# Shaping a minibinder against a RelE/ParE family toxin

The target is a RelE/ParE family toxin from a type II toxin-antitoxin system.

Target sequence: MIEIYFSQKAARQIKKLNKEAQKQIKKWKEEMQSLESPNQKGKALKGNLKGLWRYRINDYRLICLNDDKKLTILCLEVGHRKEIYKP

Starting binder, a helical protein of 90 residues: ESKALKKRAKNFRDAFKDLEKKLKKDGLGGNRRVRRLARRMRKLFREFRRLFKEGKPSDEQRMIEIVEDIAIILVKLQGILEDYRRKAKQ

Predicted starting complex, target first:
Amino acid sequence: MIEIYFSQKAARQIKKLNKEAQKQIKKWKEEMQSLESPNQKGKALKGNLKGLWRYRINDYRLICLNDDKKLTILCLEVGHRKEIYKP
Amino acid sequence: ESKALKKRAKNFRDAFKDLEKKLKKDGLGGNRRVRRLARRMRKLFREFRRLFKEGKPSDEQRMIEIVEDIAIILVKLQGILEDYRRKAKQ
């Protein structure tokens, strides 16, 4: 079973989102936990960015650090797709 | 634990160097967001190196947070490159 964690930063970001967005993230978490591998959904970043994944939940993006050996996903940042690439 | 964190930081530093080369090759070296993110990245690597050298157990949580911030910046830089290349393909 895939274990999904949220960093302190990501948890604070999620708490600031409206209830519908939080519900969509919870649904994504439940869907991911039922998978055999964290690599079955989302977009792995290419090159020397091993373990870094980006997930799309409607208009929201999650930046995650995945560990296939431990079957873990650590969500580092959550943001609206128009804002997540801003500094 | 501290050794695994150092190895991850080294891998991210190598990834950053490769990504910087690609950004410059595509003409994005002068991009304002790229420069700002790169400056943050370099500051984070300097702080990580200092904390690792000092070796204080009380700094371990800060070192973890630095590596997490580095990962976030790498994803942002990769996204900028991907967006540029996707538009250039159209």

The site on the toxin includes a hydrophobic patch formed by Leu45, Leu49, Leu52, Ile63 and Leu76, charged residues such as Lys9, Lys43, Arg54 and Glu77, and the tail from Glu83 to Pro87. All structures and outcomes here come from computation, with no experimental measurement. Each design is compared with the baseline, the best design up to that point.

## Helix 3 and its surroundings

With K76L, the design ranks about level with the starting binder. The binder's Lys76 forms a salt bridge with the toxin's Glu77, which leucine cannot do. The variant has no reliable pose, but the unchanged ranking suggests that this bridge is dispensable.

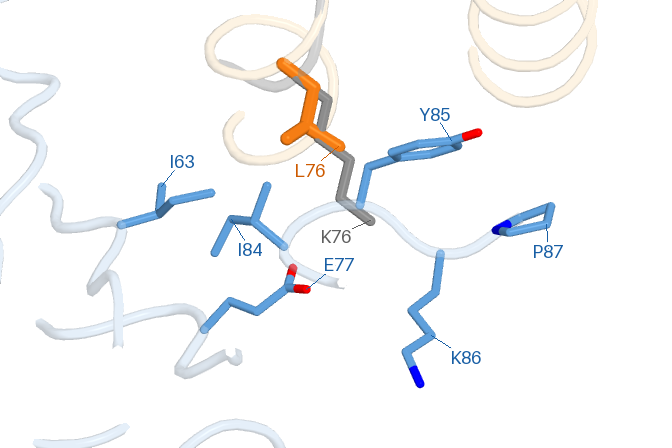
K76L near the toxin's Glu77 and Ile84, with the old side chain in gray, the new one in orange and target residues in blue. Throughout, dashed lines are the polar contacts of just the one model drawn; the discussion ignores those that don't recur across predictions.

E82W makes the modelled interface deteriorate. The binder's Glu82 pairs with two positive toxin residues, Lys43 and Arg54. Tryptophan is bulky and uncharged, so losing both salt bridges is a likely cause, though the new pose is uncertain.

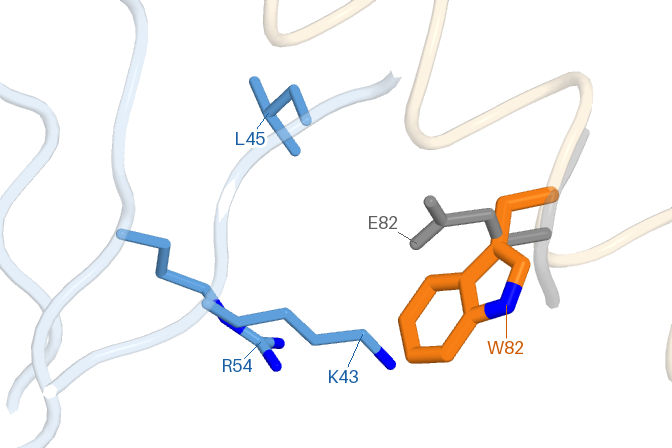
E82W with the toxin's Lys43, Leu45 and Arg54.

L74E ranks worse. The binder's Leu74 rests against the toxin's Leu49 and Leu52. No dependable pose emerges for glutamate, whose charge would probably be costly to bury against two leucines.

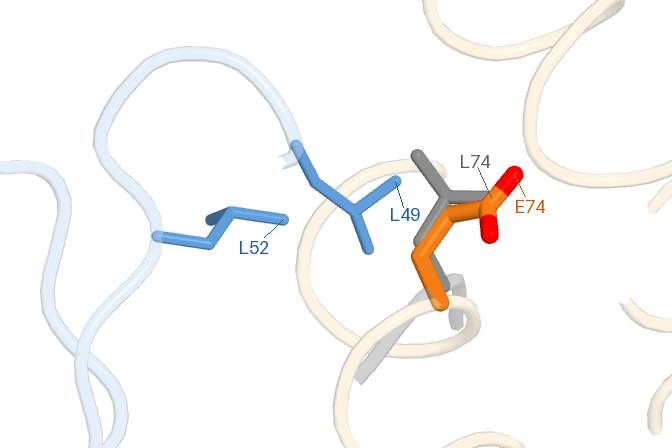
L74E beside the toxin's Leu49 and Leu52.

The pair R36H + I72N also ranks worse, and its placement is unclear. The binder's Arg36 has no steady contact here, while Ile72 packs against the toxin's Lys9, Leu76 and Glu77. A small polar asparagine could give up that packing, but the two effects cannot be separated.

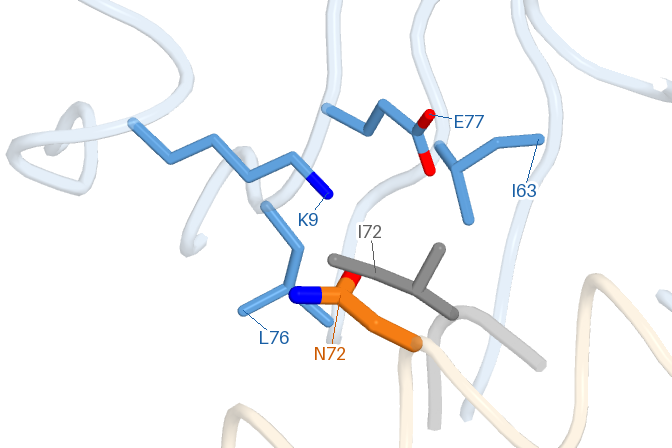
I72N among the toxin's Lys9, Ile63, Leu76 and Glu77.

For E68K + E82D, the modelled interface deteriorates and the pose is unresolved. Lysine reverses the charge of the binder's Glu68, which lies against the toxin's Leu76. Aspartate keeps the charge at 82 but may be too short to reach both Lys43 and Arg54 on the toxin. Either could be responsible.

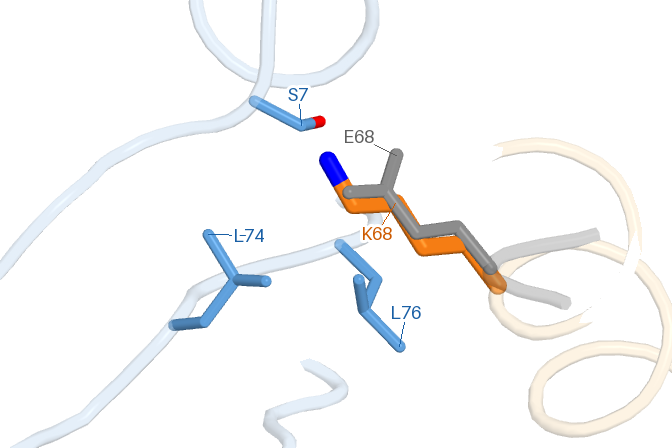
E68K near the toxin's Ser7, Leu74 and Leu76.

K76N leaves the ranking essentially unchanged. The salt bridge to the toxin's Glu77 disappears and asparagine only grazes Arg61 and Tyr85, while the binder's Ala71 gains contact with the toxin's Leu52. As with leucine, position 76 seems able to do without its charge.

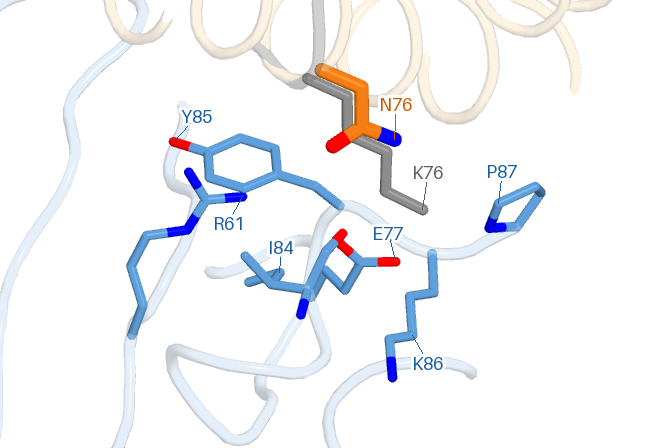
K76N with the toxin's Arg61, Glu77 and Tyr85.

## Side chains across the three helices

A15M + E68A ranks worse, with no trustworthy pose. In the baseline, the binder's Ala15 sits against the toxin's Asn48, and Glu68 against its Leu76. Methionine might crowd the first contact, or alanine might fall short of the second.

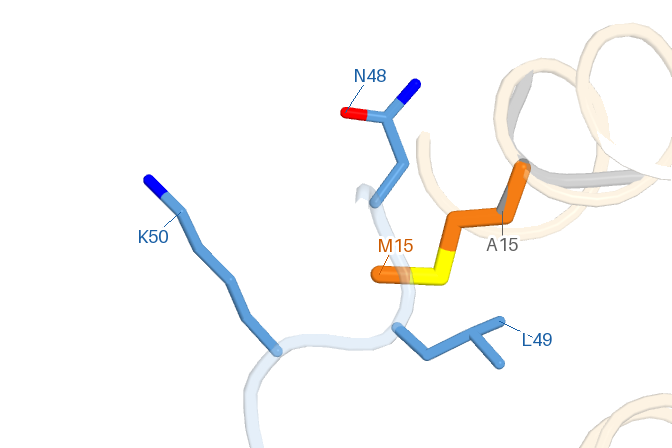
A15M laid onto the earlier design's pose, near the toxin's Asn48, Leu49 and Lys50.

Combining K76R + E82I makes the modelled interface deteriorate. Arginine could in principle still pair with the toxin's Glu77, but isoleucine cannot form salt bridges with its Lys43 and Arg54. That would fit the other results at binder position 82, although the pose is uncertain and arginine may contribute.

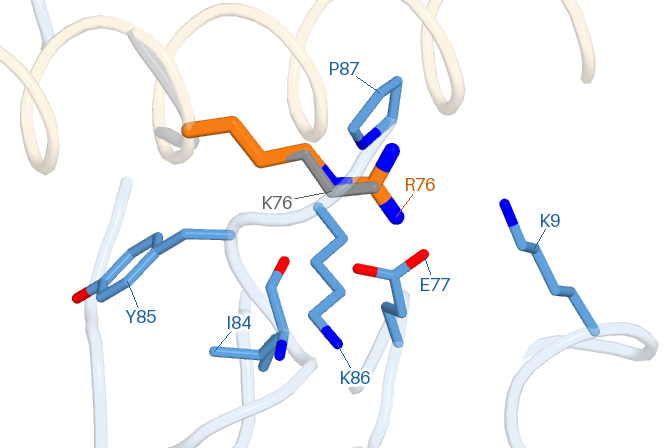
K76R laid onto the earlier design's pose, near the toxin's Glu77, Ile84 and Tyr85.

With F12Y + L37R, the modelled interface improves, and this design becomes the baseline. The binder's Tyr12 keeps phenylalanine's packing on the toxin's Leu52. Leu37 had no steady partner, whereas Arg37 brushes the toxin's Ile84 and Lys86. The binder's Ala71, Val75 and Lys76 also gain contacts with the toxin's Leu52, Arg54 and Ile84, respectively. The fit looks closer overall, but neither replacement can be credited alone.

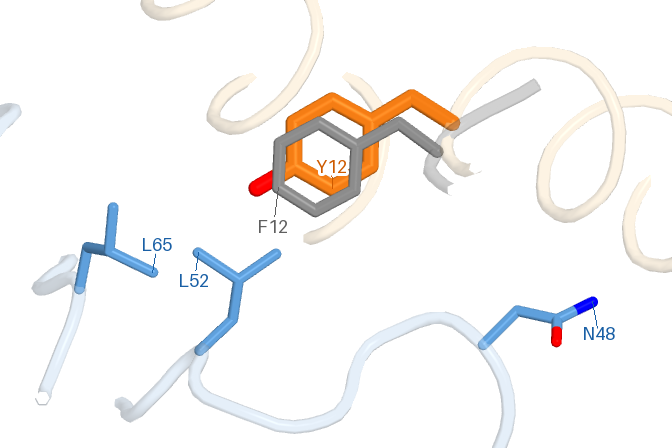
F12Y with the toxin's Asn48, Leu52 and Leu65.

R33H + K76R ranks worse than this new baseline and cannot be placed with confidence. The binder's Arg33 lies against the toxin's Pro87, while Lys76 pairs with Glu77 and touches Ile84. Histidine's shorter reach or arginine's broader tip might disturb these contacts with the toxin.

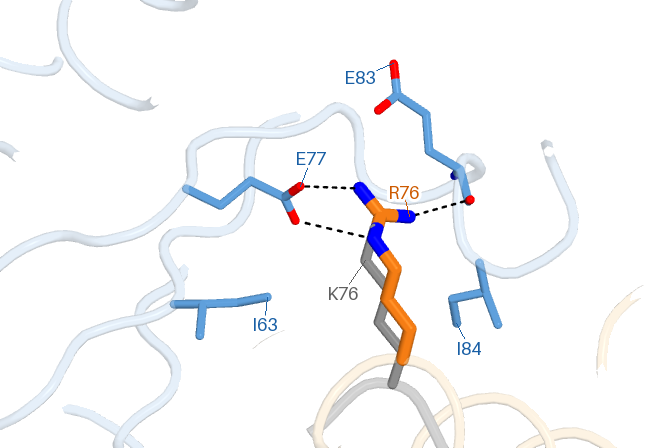
K76R among the toxin's Ile63, Glu77, Glu83 and Ile84.

## Around the toxin's Leu49

L74A ranks far better and is carried forward. Alanine keeps the contact that the binder's Leu74 makes with the toxin's Leu49, and the binder's Tyr12 now reaches Leu49 too. A plausible reading is that the smaller nonpolar side chain makes room for the toxin's leucine to settle between helices 1 and 3.

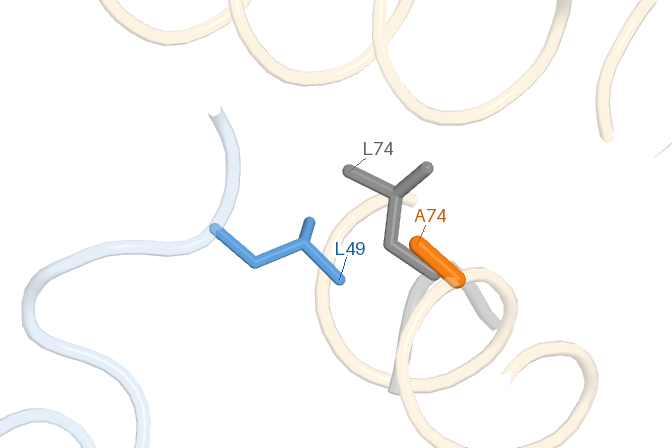
L74A next to the toxin's Leu49.

Under Y12K, the modelled interface deteriorates sharply, leaving no reliable pose. The binder's Tyr12 covers the toxin's Leu49 and Leu52. A flexible, charged lysine is probably a poor substitute for an aromatic ring on this hydrophobic surface.

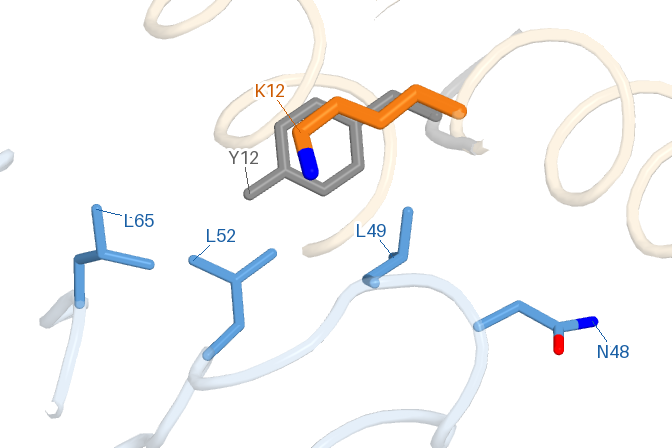
Y12K with the toxin's Asn48, Leu49, Leu52 and Leu65.

A74E ranks far worse. The binder's Ala74 offers just a methyl group to the toxin's Leu49, and glutamate adds both bulk and charge. The pose is uncertain, but the result echoes the earlier glutamate here.

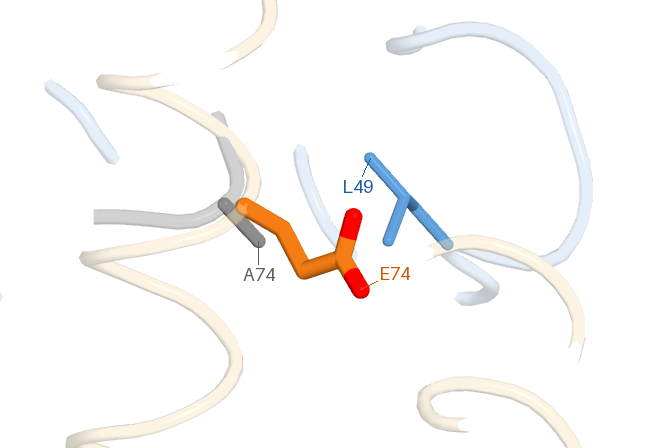
A74E beside the toxin's Leu49.

A74D likewise brings a large deterioration in the modelled interface, with no settled pose. Shortening the acidic side chain does not help, which suggests that a carboxylate of either length is unwelcome against the toxin's Leu49.

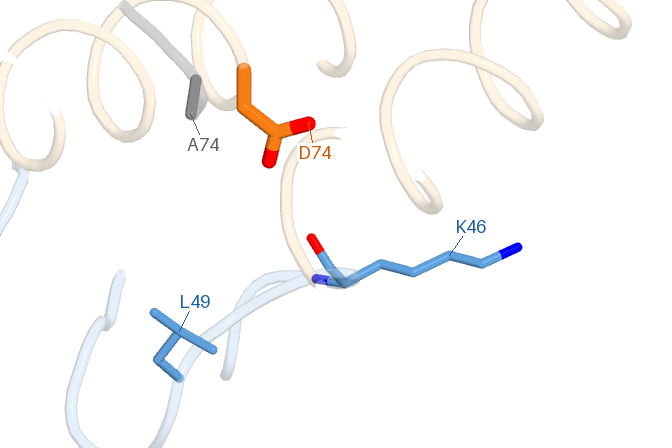
A74D near the toxin's Lys46 and Leu49.

## The toxin's tail and neighboring surfaces

R37E + I72R ranks far worse and yields no dependable pose. In the current baseline, the binder's Arg37 donates hydrogen bonds to the backbone of the toxin's Ile84 and Lys86 and rests on Tyr85. Glutamate cannot act as that donor. Arginine at 72, meanwhile, would replace isoleucine's packing with a positive charge near the toxin's Lys9. Either change could explain the drop.

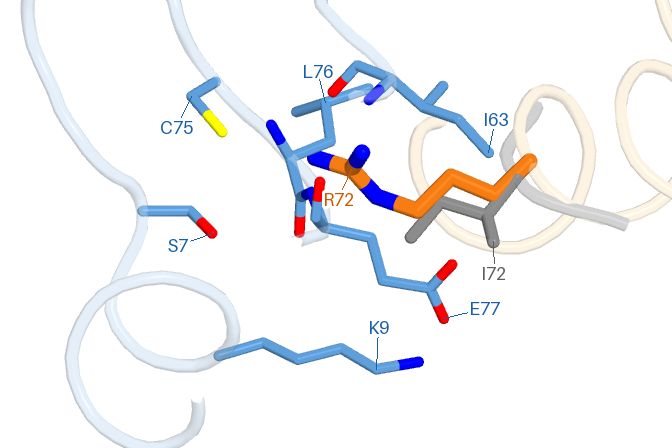
I72R laid onto the earlier design's pose, near the toxin's Lys9, Leu76 and Glu77.

G79S makes little difference to the ranking, so the baseline stands. The binder's Gly79 only skims the toxin's Arg54 and Tyr85. Serine adds a hydrogen bond to Arg54, but the binder's Ile72 loses contact with the toxin's Lys9, perhaps offsetting the gain.

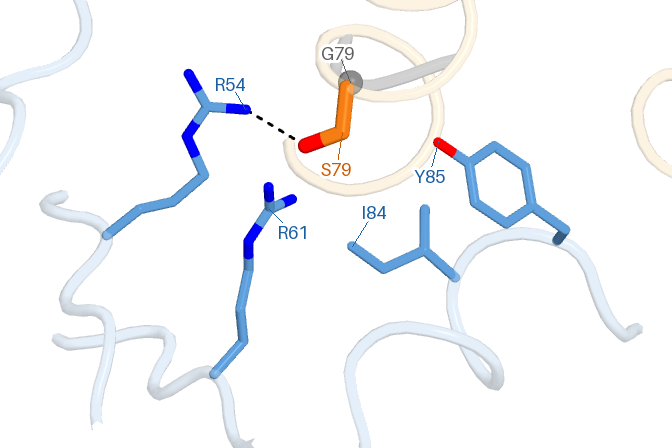
G79S with the toxin's Arg54, Ile84 and Tyr85.

G79T ranks better and joins the baseline. Threonine also hydrogen bonds to the toxin's Arg54, and additionally packs against Ile84. The binder's Arg37 gains a salt bridge with the toxin's Glu83 and packing on Ile84, while its Arg32 reaches the toxin's Pro87. The comparison with serine suggests that threonine's extra methyl group helps seat the tail.

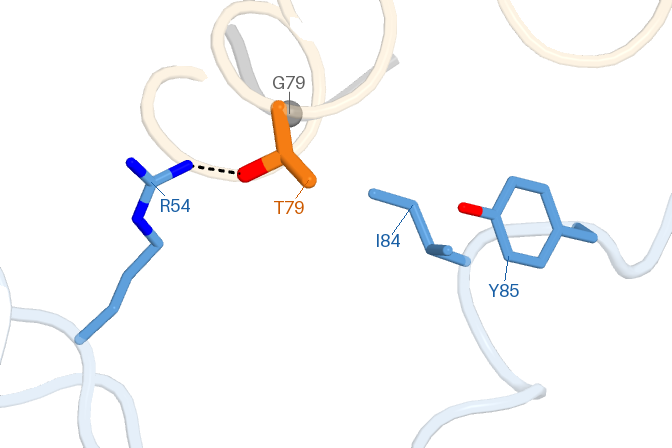
G79T with the toxin's Arg54, Ile84 and Tyr85.

After R35V, the modelled interface holds steady, and the replacement is not kept. Neither arginine nor valine at this helix 2 position makes a consistent contact with the toxin, which probably explains the indifference.

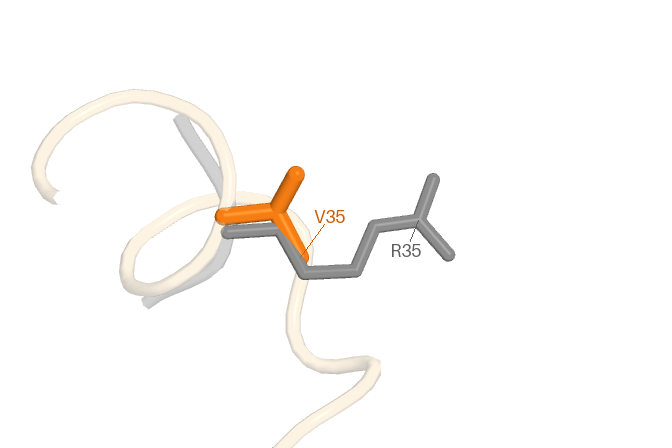
R35V, with no target residue close enough to be drawn.

A15F + R36S ranks far worse, and its pose is unresolved. The binder's Ala15 fits against the toxin's Asn48 and Leu49, where a phenyl ring may lack room. Arg36 by now touches the toxin's Pro87, which serine may be too short to reach. Their separate contributions are unknown.

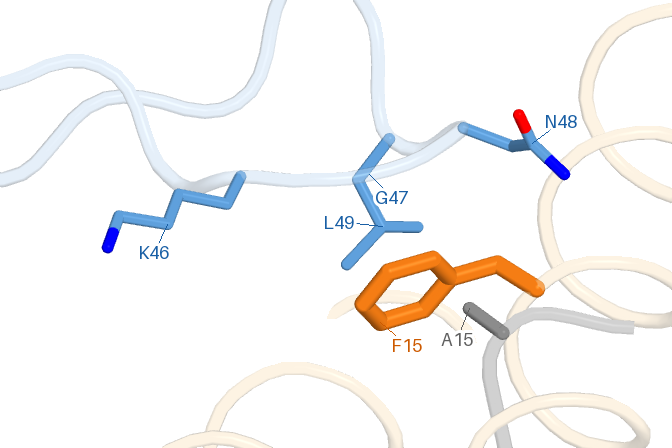
A15F near the toxin's Lys46, Gly47, Asn48 and Leu49.

## The complete interface

The best design carries F12Y + L37R + L74A + G79T. It ranks far better than the starting binder, and its interface is predicted with confidence.

Final sequence: ESKALKKRAKNYRDAFKDLEKKLKKDGLGGNRRVRRRARRMRKLFREFRRLFKEGKPSDEQRMIEIVEDIAIIAVKLQTILEDYRRKAKQ

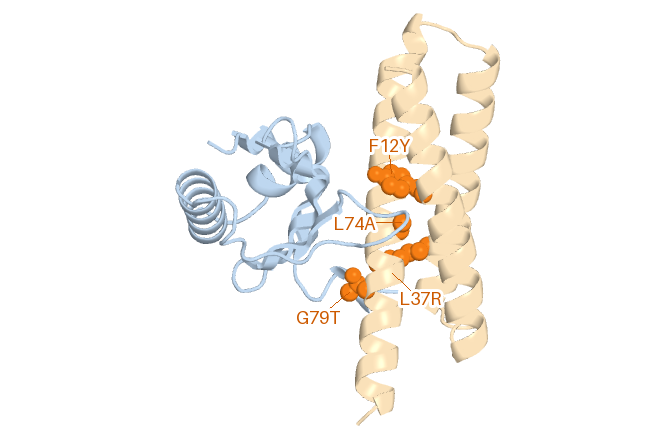
The final complex, with the target in pale blue, the binder in pale orange and side chains that differ from the start as orange spheres.

## What the toxin wants from a binder

The predictions favor a close, uncharged fit over the toxin's leucine patch. On the binder, that means an aromatic ring at 12, a small alanine at 74, and nonpolar packing from Ala71, Ile72 and Val75. Keeping Ala15 and Ile72 looks prudent, although they were only replaced alongside other residues.

Around that core, the models favor Glu82 paired with the toxin's Lys43 and Arg54, and Thr79 linking the toxin's Arg54 and Ile84. The binder's helix 2 arginines line the toxin's tail, with Arg37 supplying a salt bridge and a backbone hydrogen bond, though its individual benefit is not isolated. Binder position 35 accepts valine, and 76 tolerates leucine or asparagine in the starting design.

The clearest things to avoid, by these predictions, are an acid at binder position 74, lysine at 12, and trading Glu82 for a bulky, uncharged side chain.